The tryptophan in one exposed loop is the most distinctive residue of this site: a lysine and two phenylalanines follow it directly, so charge and aromatic surface sit side by side. The target is phosphoglycolate phosphatase from Microscilla, an enzyme that removes phosphate from phosphoglycolate, and the binder is a 63-residue minibinder. Both the complexes and the changes in binding described here are computed by a model; nothing has been measured.

Target sequence: MNIKAIIFDLDGTLVNSVRDYADTANDVLNSYDFPTHTLQDYQRFLGNGLVDFVQSILPACYEPGSRVFEKCLEQFRRTYTANCCNYTTLYTGIVDLLDELSSANVPLSLLTNKPHEMTLKVAQAYLDRWKFFHLMGYQGLFPQKPAPNAALHIAQSIGIAPDSIALVGDTPADMHTARNAGMYGVGVAWGFRSVEELQEAGASKIVTEPKQIIDLVTNACVVG

Starting binder sequence: MEEFDEEYILKNPKGKKIAIKLYDFLVKILHENDIKDYYLRDKIFKAMLYILYVILKKKDKKK

Here is the predicted structure of the unmutated complex.
Amino acid sequence: MNIKAIIFDLDGTLVNSVRDYADTANDVLNSYDFPTHTLQDYQRFLGNGLVDFVQSILPACYEPGSRVFEKCLEQFRRTYTANCCNYTTLYTGIVDLLDELSSANVPLSLLTNKPHEMTLKVAQAYLDRWKFFHLMGYQGLFPQKPAPNAALHIAQSIGIAPDSIALVGDTPADMHTARNAGMYGVGVAWGFRSVEELQEAGASKIVTEPKQIIDLVTNACVVG
Amino acid sequence: MEEFDEEYILKNPKGKKIAIKLYDFLVKILHENDIKDYYLRDKIFKAMLYILYVILKKKDKKK
């Protein structure tokens, strides 16, 4: 198996963003005198899109569509977008990884359940050195992960068969997306969810350092 | 760029299909020309969506 292209998740995979999410979320919660959460709690809440995230942080009686829910969602959206680059950093090894993949002309794309406007801001701040074919946050063109639709669209667009694409992410949604798309699911151990969760979600491979992803594209063995 | 209701397009299956085709065309052109300014890419796409929005609104008013 030789991987010919890579689709990356953003939060918890390329960028360590949980502190900025937590700071904004706790600020919103404090403004409504609602209970706040720990950094570890926020790691569990991320990965399934903004509506799911806001639902996870609010008291259970406030559901999507309700007045309080919608106010908190909009307050979070506005405040996070203004403050999303305060503590966020690339994970150790990501710069070297993206440099090597780009130098090897490996097609790179980004697919995240993060709202597209927030994705653009983070990408401009941290990822503008590298060329991505697709850089897709959530904007309603395709269903969110774990639906395979966006991932399959990327595969078709770049002309590479799904089974030659690695989908690299840190949450069960990423592993389910890879399986649903017929792609090679790579779970990263440095992100938000545990190795056990990634294994249960069907990761094809678990990596502990970014450089191990390079091996997927350089270790092709021709047997025959 | 004038703000408009993007959901008007995305809730219309034909409009959504056209929007995806416009997105694909844009990504291909900009990538082939080595343009990685993601804000510029998004602004151009939003401009294309606005044109689509105007056309769809005009069609709906004709009945």

The tryptophan is target Trp130, and Lys131, Phe132 and Phe133 follow it. Nearby lie the target's His134, Leu135 and Met136 on a strand, His153 and Ser157 on a helix, and the Gln139 to Phe142 loop. The binder meets this surface with helix 2, helix 3 and the loop between them, while Leu10 of helix 1 reaches target Gly140.

The first variant, Leu10Ala/Lys16Trp/Val27Ile, is predicted to bind worse than the starting design, which stays the running best. On helix 1, Leu10 rests on target Gly140, and alanine only grazes it. On helix 2, the Lys16 side chain hydrogen-bonds to the backbone of Gly140 and lies along Leu141; tryptophan shifts to the Leu141 backbone and Phe142. Ile27 keeps valine's contacts with Phe133 and His134. The smaller Leu10Ala side chain may cost apolar contact, but the three changes are not separated.

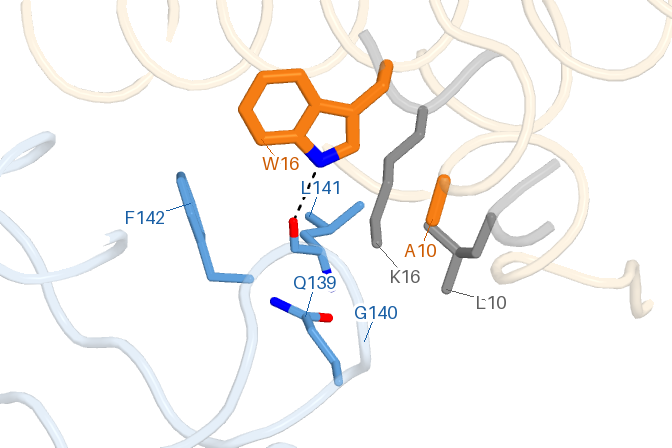
Close-up of Lys16Trp and Leu10Ala near target Gln139, Gly140, Leu141 and Phe142, with the old side chains gray, the new ones orange and the target's residues blue. Throughout, dashed lines are the polar contacts of just the one model drawn; the text goes by what most predictions agree on, which may be fewer bonds.

His31Tyr/Tyr39Phe/Arg41His follows, on helices 2 and 3, and predicted binding is improved; this variant becomes the running best. His31 touches target Lys131 and Phe133, whereas Tyr31 also reaches Phe132, and its backbone hydrogen-bonds to Lys131. Phe39 keeps the contacts of Tyr39 with Leu120, Lys121 and Gln124. Arg41 gives up a hydrogen bond to the Phe133 backbone, and His41 has no steady contact. The larger aromatic ring at 31 plausibly suits the phenylalanines, though the gain belongs to the set.

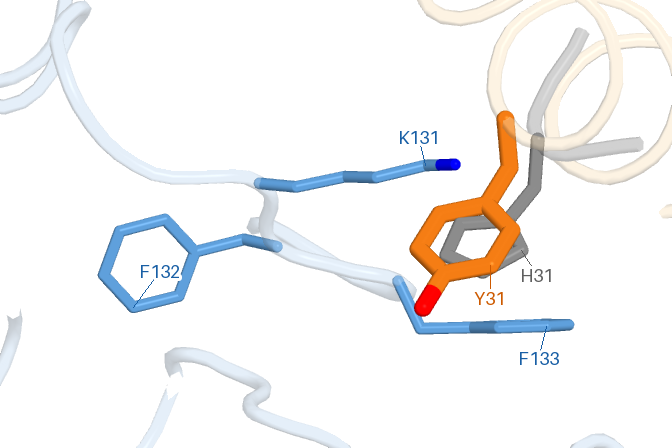
Close-up of His31Tyr beside target Lys131, Phe132 and Phe133.

For Leu22Ile/Lys36Arg/His41Arg, predicted binding is essentially unchanged, and the running best stays in place. Position 22 has no steady target contact before or after. In the loop, Arg36 hydrogen-bonds to the backbones of target Asp128 and Arg129 and lies against Trp130 and Lys131, where Lys36 makes only light contact. Arg41 merely skims Phe133 and Leu135. Binder Asp34 loses its salt bridge with Lys131 but remains against it, so gains and losses may offset each other.

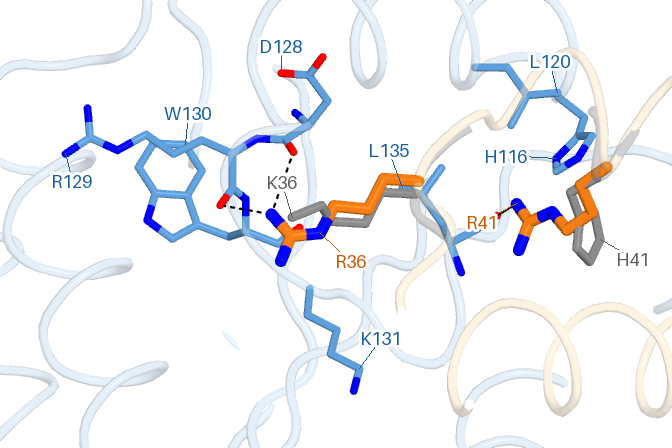
Close-up of Lys36Arg and His41Arg with target His116, Leu120, Asp128, Arg129, Trp130, Lys131 and Leu135.

Phe45Lys, a single change on helix 3, is disfavored by the calculation, and the running best is kept. Phe45 sits against target Leu141; Lys45 instead hydrogen-bonds to Gln139. The likely reason is that a charged side chain replaces an apolar one next to leucine, and the new polar contact does not make up for it.

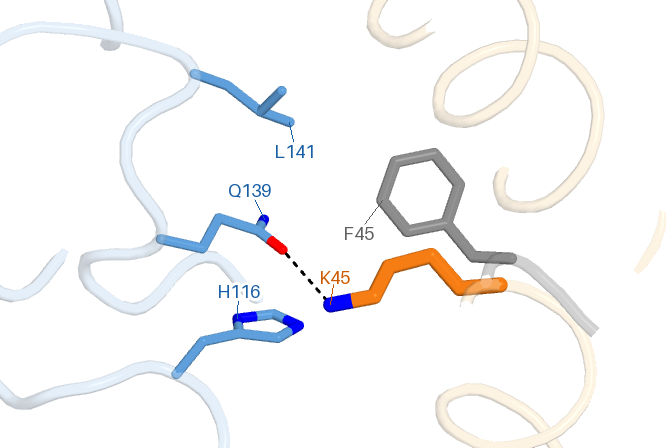
Close-up of Phe45Lys near target His116, Gln139 and Leu141.

With Ile20Leu/Asp34Tyr/Lys36Ile, the modelled interaction gets weaker, so these changes are not carried forward. Leu20 keeps isoleucine's contacts with target Leu141 and Phe142. In the loop, Tyr34 still touches Lys131 but no longer forms the salt bridge of Asp34, and Ile36 rests on Asp128, Trp130 and Lys131. Removing the acid beside a lysine could contribute, although the salt bridge also disappears in the Lys36Arg set above without a clear penalty.

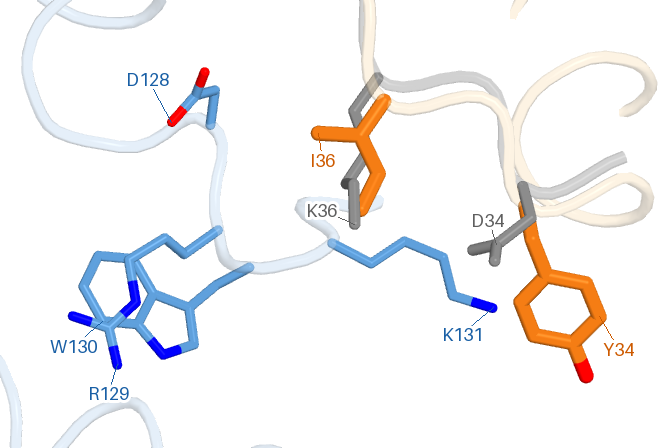
Close-up of Lys36Ile and Asp34Tyr beside target Asp128, Arg129, Trp130 and Lys131.

Val27Ser/Tyr38Phe/Phe39Leu is predicted to bind better and becomes the running best. On helix 2, Val27 lies against target Phe133 and His134, while Ser27 hydrogen-bonds to His134. At the start of helix 3, Phe38 keeps tyrosine's contacts with Ala123, Gln124 and Leu135 and adds Leu127, Asp128 and Phe132. Leu39 still covers Leu120 and Gln124 but leaves Lys121. Losing the hydroxyl at 38 probably suits this largely apolar patch, yet no variant isolates any of the three.

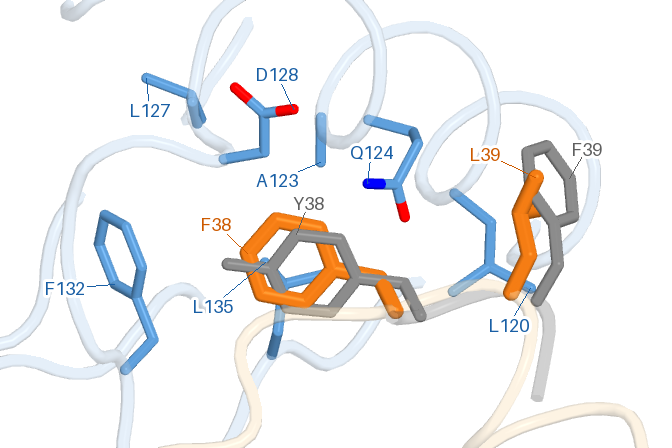
Close-up of Tyr38Phe and Phe39Leu with target Leu120, Ala123, Gln124, Leu127, Asp128, Phe132 and Leu135.

Asp24Tyr, alone on helix 2, makes predicted binding weaker, and the running best does not move. Asp24 hydrogen-bonds to target His134, His153 and Ser157. Tyr24 keeps contact with His153 and Ser157 but has none of those hydrogen bonds, and the one from Ser27 to His134 goes too. A small acid seems better matched to this polar, histidine-rich corner than a bulky ring.

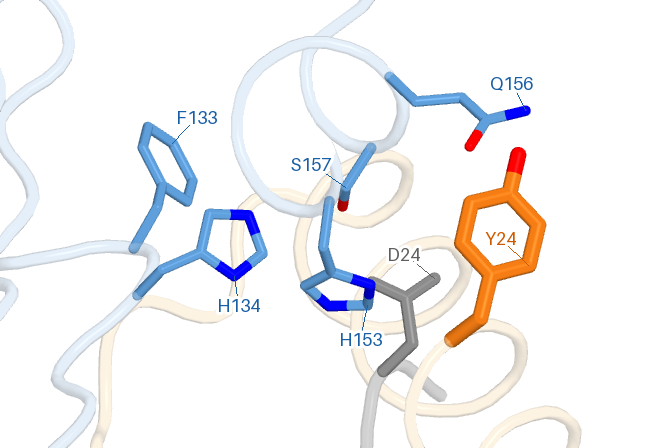
Close-up of Asp24Tyr near target Phe133, His134, His153, Gln156 and Ser157.

In Tyr31Lys, the tyrosine brought in earlier gives way to lysine, and predicted binding is greatly reduced; the change is dropped. Tyr31 spans target Lys131, Phe132 and Phe133. Lys31 retains only Phe133 and places its positive charge close to that of Lys131. Repulsion between like charges, together with the lost aromatic contact, is the probable cause.

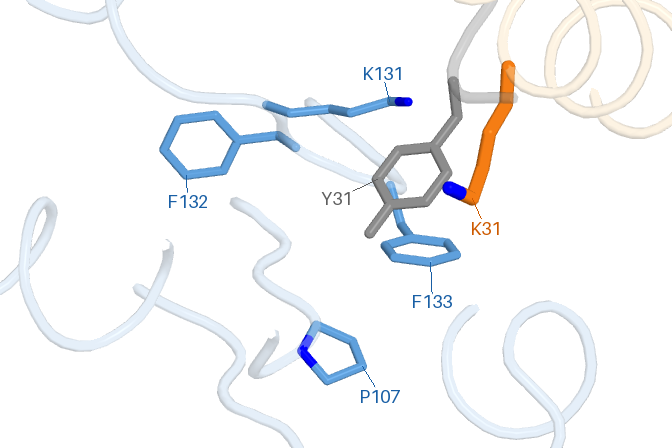
Close-up of Tyr31Lys beside target Pro107, Lys131, Phe132 and Phe133.

Tyr23Glu, in the middle of helix 2, is favored by the calculation and is carried forward as the new running best. Tyr23 rests on target His134, Met136 and Leu141 and hydrogen-bonds to the Leu135 backbone. Glu23 hydrogen-bonds to His134 and His153 while still touching Leu141. Neighboring Asp24 and Ser27 lose hydrogen bonds to the histidines, but Lys28 now meets Ser157. An acid between two histidines is a plausible reason for the gain, which here belongs to one change.

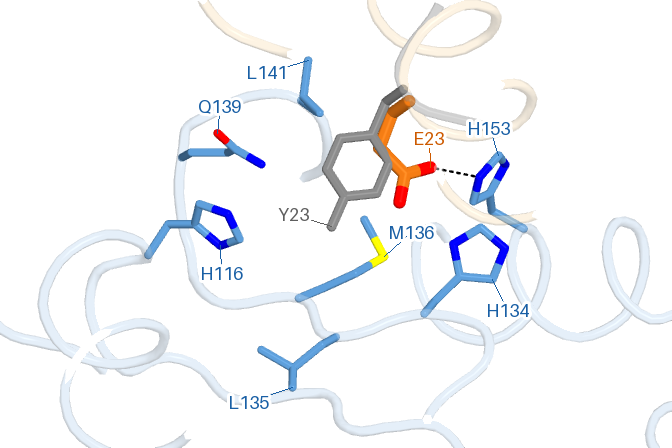
Close-up of Tyr23Glu with target His116, His134, Leu135, Met136, Gln139, Leu141 and His153.

For Lys59Ile, near the far end of helix 3, the modelled interaction becomes much weaker, and the running best remains. Lys59 has no steady contact with the target, and the model cannot place the isoleucine variant reliably. The contacts therefore offer no explanation.

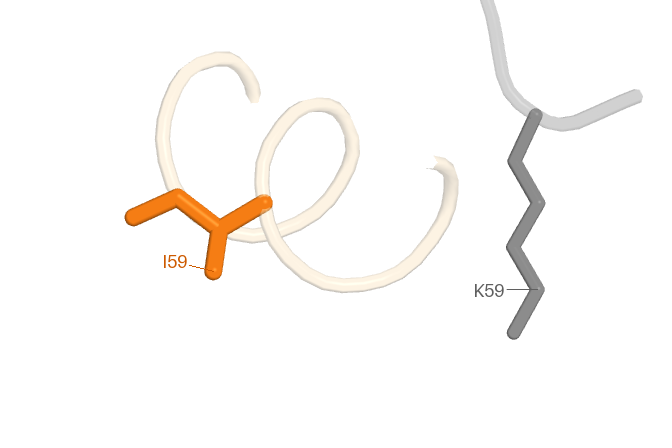
Close-up of Lys59Ile, with the variant laid onto the earlier design's pose and no target residue close enough to be drawn.

Asp37Asn, in the loop, leaves predicted binding about where it was, and the running best is retained. Both side chains just brush target Gln124, so losing the charge has little to act on. Asp24 regains a hydrogen bond to His134, without a visible benefit.

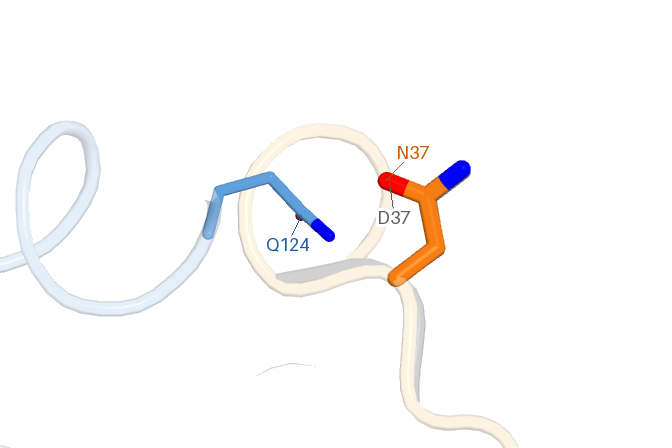
Close-up of Asp37Asn beside target Gln124.

Leu10Ala/Lys36Arg/Met48Phe is predicted to bind worse, and none of it is kept. Ala10 again has only a light touch on target Gly140. Arg36 stays on Asp128, Arg129 and Trp130 but leaves Lys131, and position 48 has no steady contact with either residue. Ile20 and Glu23 also lose Leu141, and Asp34 loses its salt bridge. Reduced apolar contact around Gly140 and Leu141 may be responsible, but the changes came together.

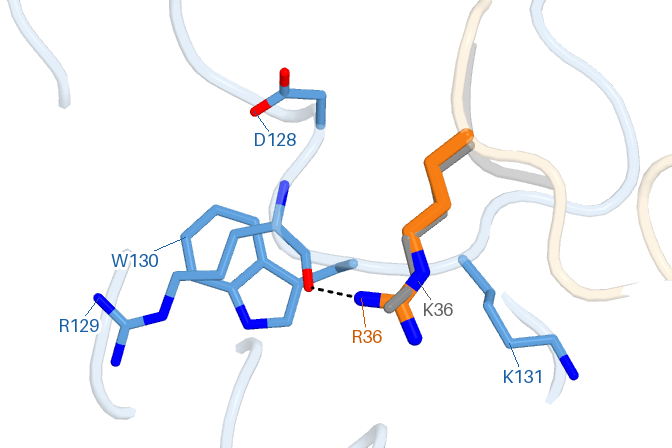
Close-up of Lys36Arg near target Asp128, Arg129, Trp130 and Lys131.

Glu23Asp keeps the charge and shortens the side chain; predicted binding is reduced, and Glu23 stays in the running best. Glu23 hydrogen-bonds to target His134 and His153 and rests on Leu141, whereas Asp23 only grazes His134. The shorter acid probably cannot reach the same partners, and a new hydrogen bond from Asp24 to His134 does not compensate.

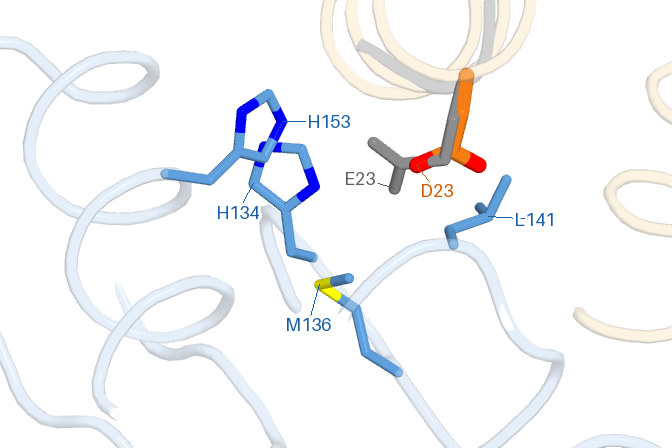
Close-up of Glu23Asp with target His134, Met136, Leu141 and His153.

Glu3Lys/Lys36Arg/Asp37Asn shows no clear change in predicted binding, so the running best stands. Position 3 has no steady contact. Arg36 keeps its hydrogen bond to the Arg129 backbone and its place on Trp130, but leaves Asp128 and Lys131. Asn37 still just reaches Gln124. The salt bridge from Asp34 to Lys131 is lost, though the two residues stay in contact. Two similar basic side chains at 36 may simply be interchangeable here.

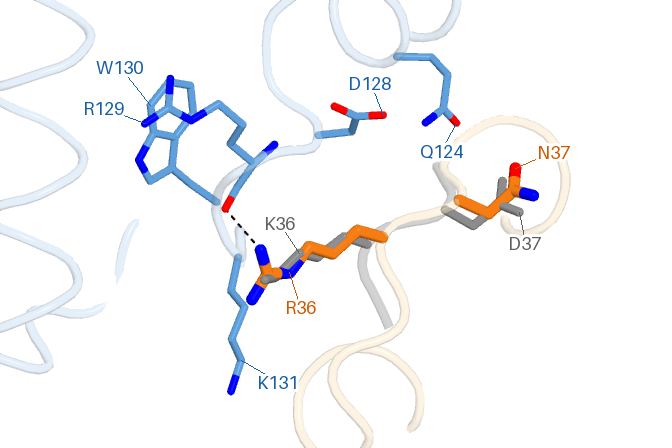
Close-up of Lys36Arg and Asp37Asn beside target Gln124, Asp128, Arg129, Trp130 and Lys131.

Lys16Pro/Asp24Thr/Tyr31Met, all on helix 2, is strongly disfavored by the calculation, and the running best is unaltered. Pro16 has little left of lysine's contact with target Leu141. Thr24 loses the hydrogen bond to Ser157 and most contact with His153. Met31 keeps Phe133 and gains Ile158 but leaves Lys131 and Phe132. Glu23 also loses His134 and Leu141. Proline tends to disrupt helices, which could account for part of the drop, but the shares cannot be divided.

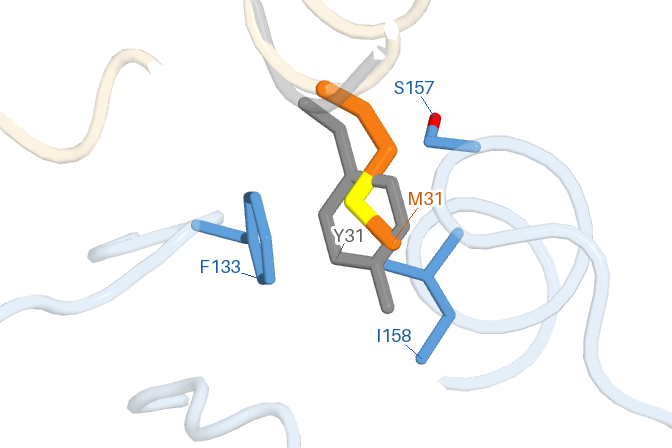
Close-up of Tyr31Met near target Phe133, Ser157 and Ile158, with the old binder laid onto the new pose.

Glu6Leu/Lys36Arg/Asp37Asn scarcely alters predicted binding, and the running best holds. On helix 1, Leu6 gains just a faint contact with target Gln139, where Glu6 has none. Arg36 and Asn37 behave as they do alongside Glu3Lys, and the Asp34 salt bridge is again absent. So slight a new contact gives little reason to expect a gain.

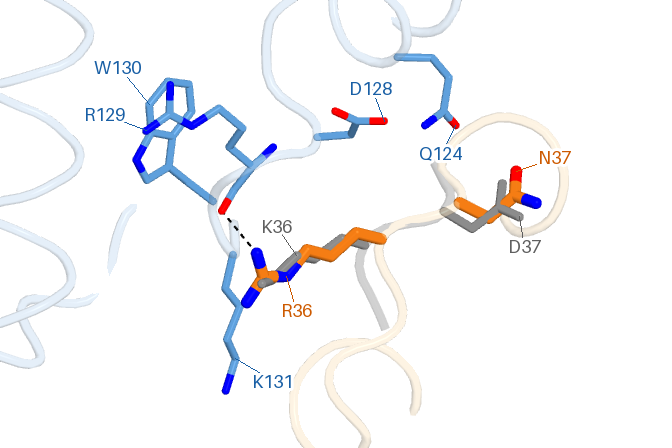
Close-up of Lys36Arg and Asp37Asn with target Gln124, Asp128, Arg129, Trp130 and Lys131.

Asp42Thr, on helix 3, makes the modelled interaction weaker, and Asp42 is kept. Both side chains lie against target Leu120, so the direct contact does not explain the result. Elsewhere, Glu23 loses its hydrogen bond to His153, which may contribute.

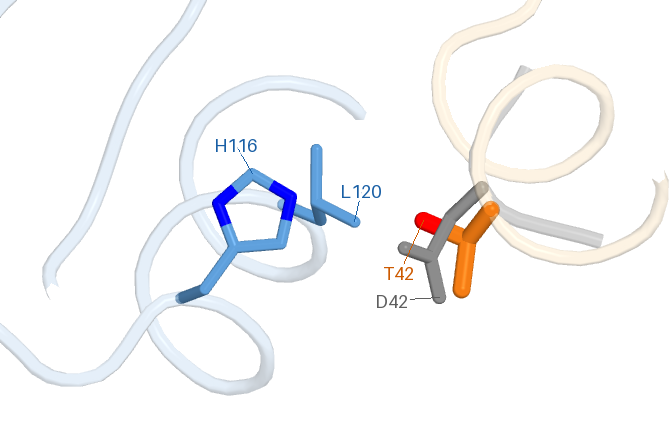
Close-up of Asp42Thr beside target His116 and Leu120.

The overall best is therefore the Tyr23Glu variant, which also carries Val27Ser, His31Tyr, Tyr38Phe, Phe39Leu and Arg41His. Its predicted binding is far stronger than that of the starting design, and its modelled interface is confident, but whether it binds in reality is unknown.

Best binder sequence: MEEFDEEYILKNPKGKKIAIKLEDFLSKILYENDIKDFLLHDKIFKAMLYILYVILKKKDKKK

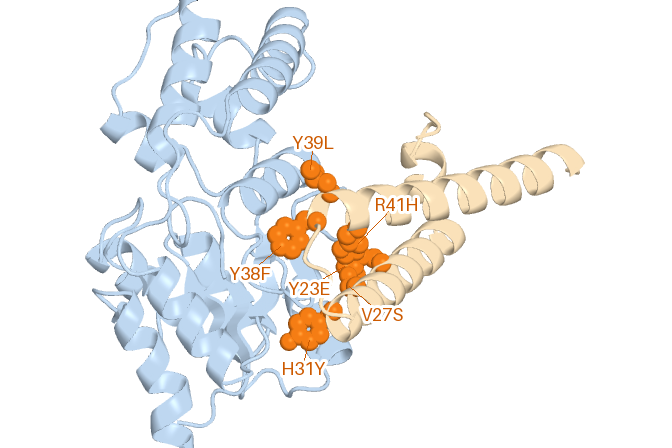
The whole complex, with the target pale blue, the binder pale orange and the side chains that differ from the start shown as orange spheres.

Taken together, the predictions favor a binder that matches three kinds of surface on this target. Around His134, His153 and Ser157 they favor acids on helix 2: glutamate at 23, which does better than tyrosine or the shorter aspartate, and aspartate at 24 rather than tyrosine. Serine at 27 fits there too, though it is supported only as part of a set. Against Lys131, Phe132 and Phe133, position 31 wants an aromatic side chain, with tyrosine the best seen; a lysine there is the clearest thing to avoid. Phenylalanine at 38 and leucine at 39 suit the apolar patch from Leu120 to Leu135, again on the evidence of a set. Near Gly140 and Leu141, phenylalanine at 45 is favored over lysine, and leucine at 10 is probably worth keeping, since both sets with alanine there fare worse. In the loop, lysine and arginine at 36 look equivalent, and Asp34 pairs with Lys131, although that salt bridge comes and goes without a consistent effect. Aspartate at 42 and lysine at 59 are also best left alone, for reasons the contacts do not make clear.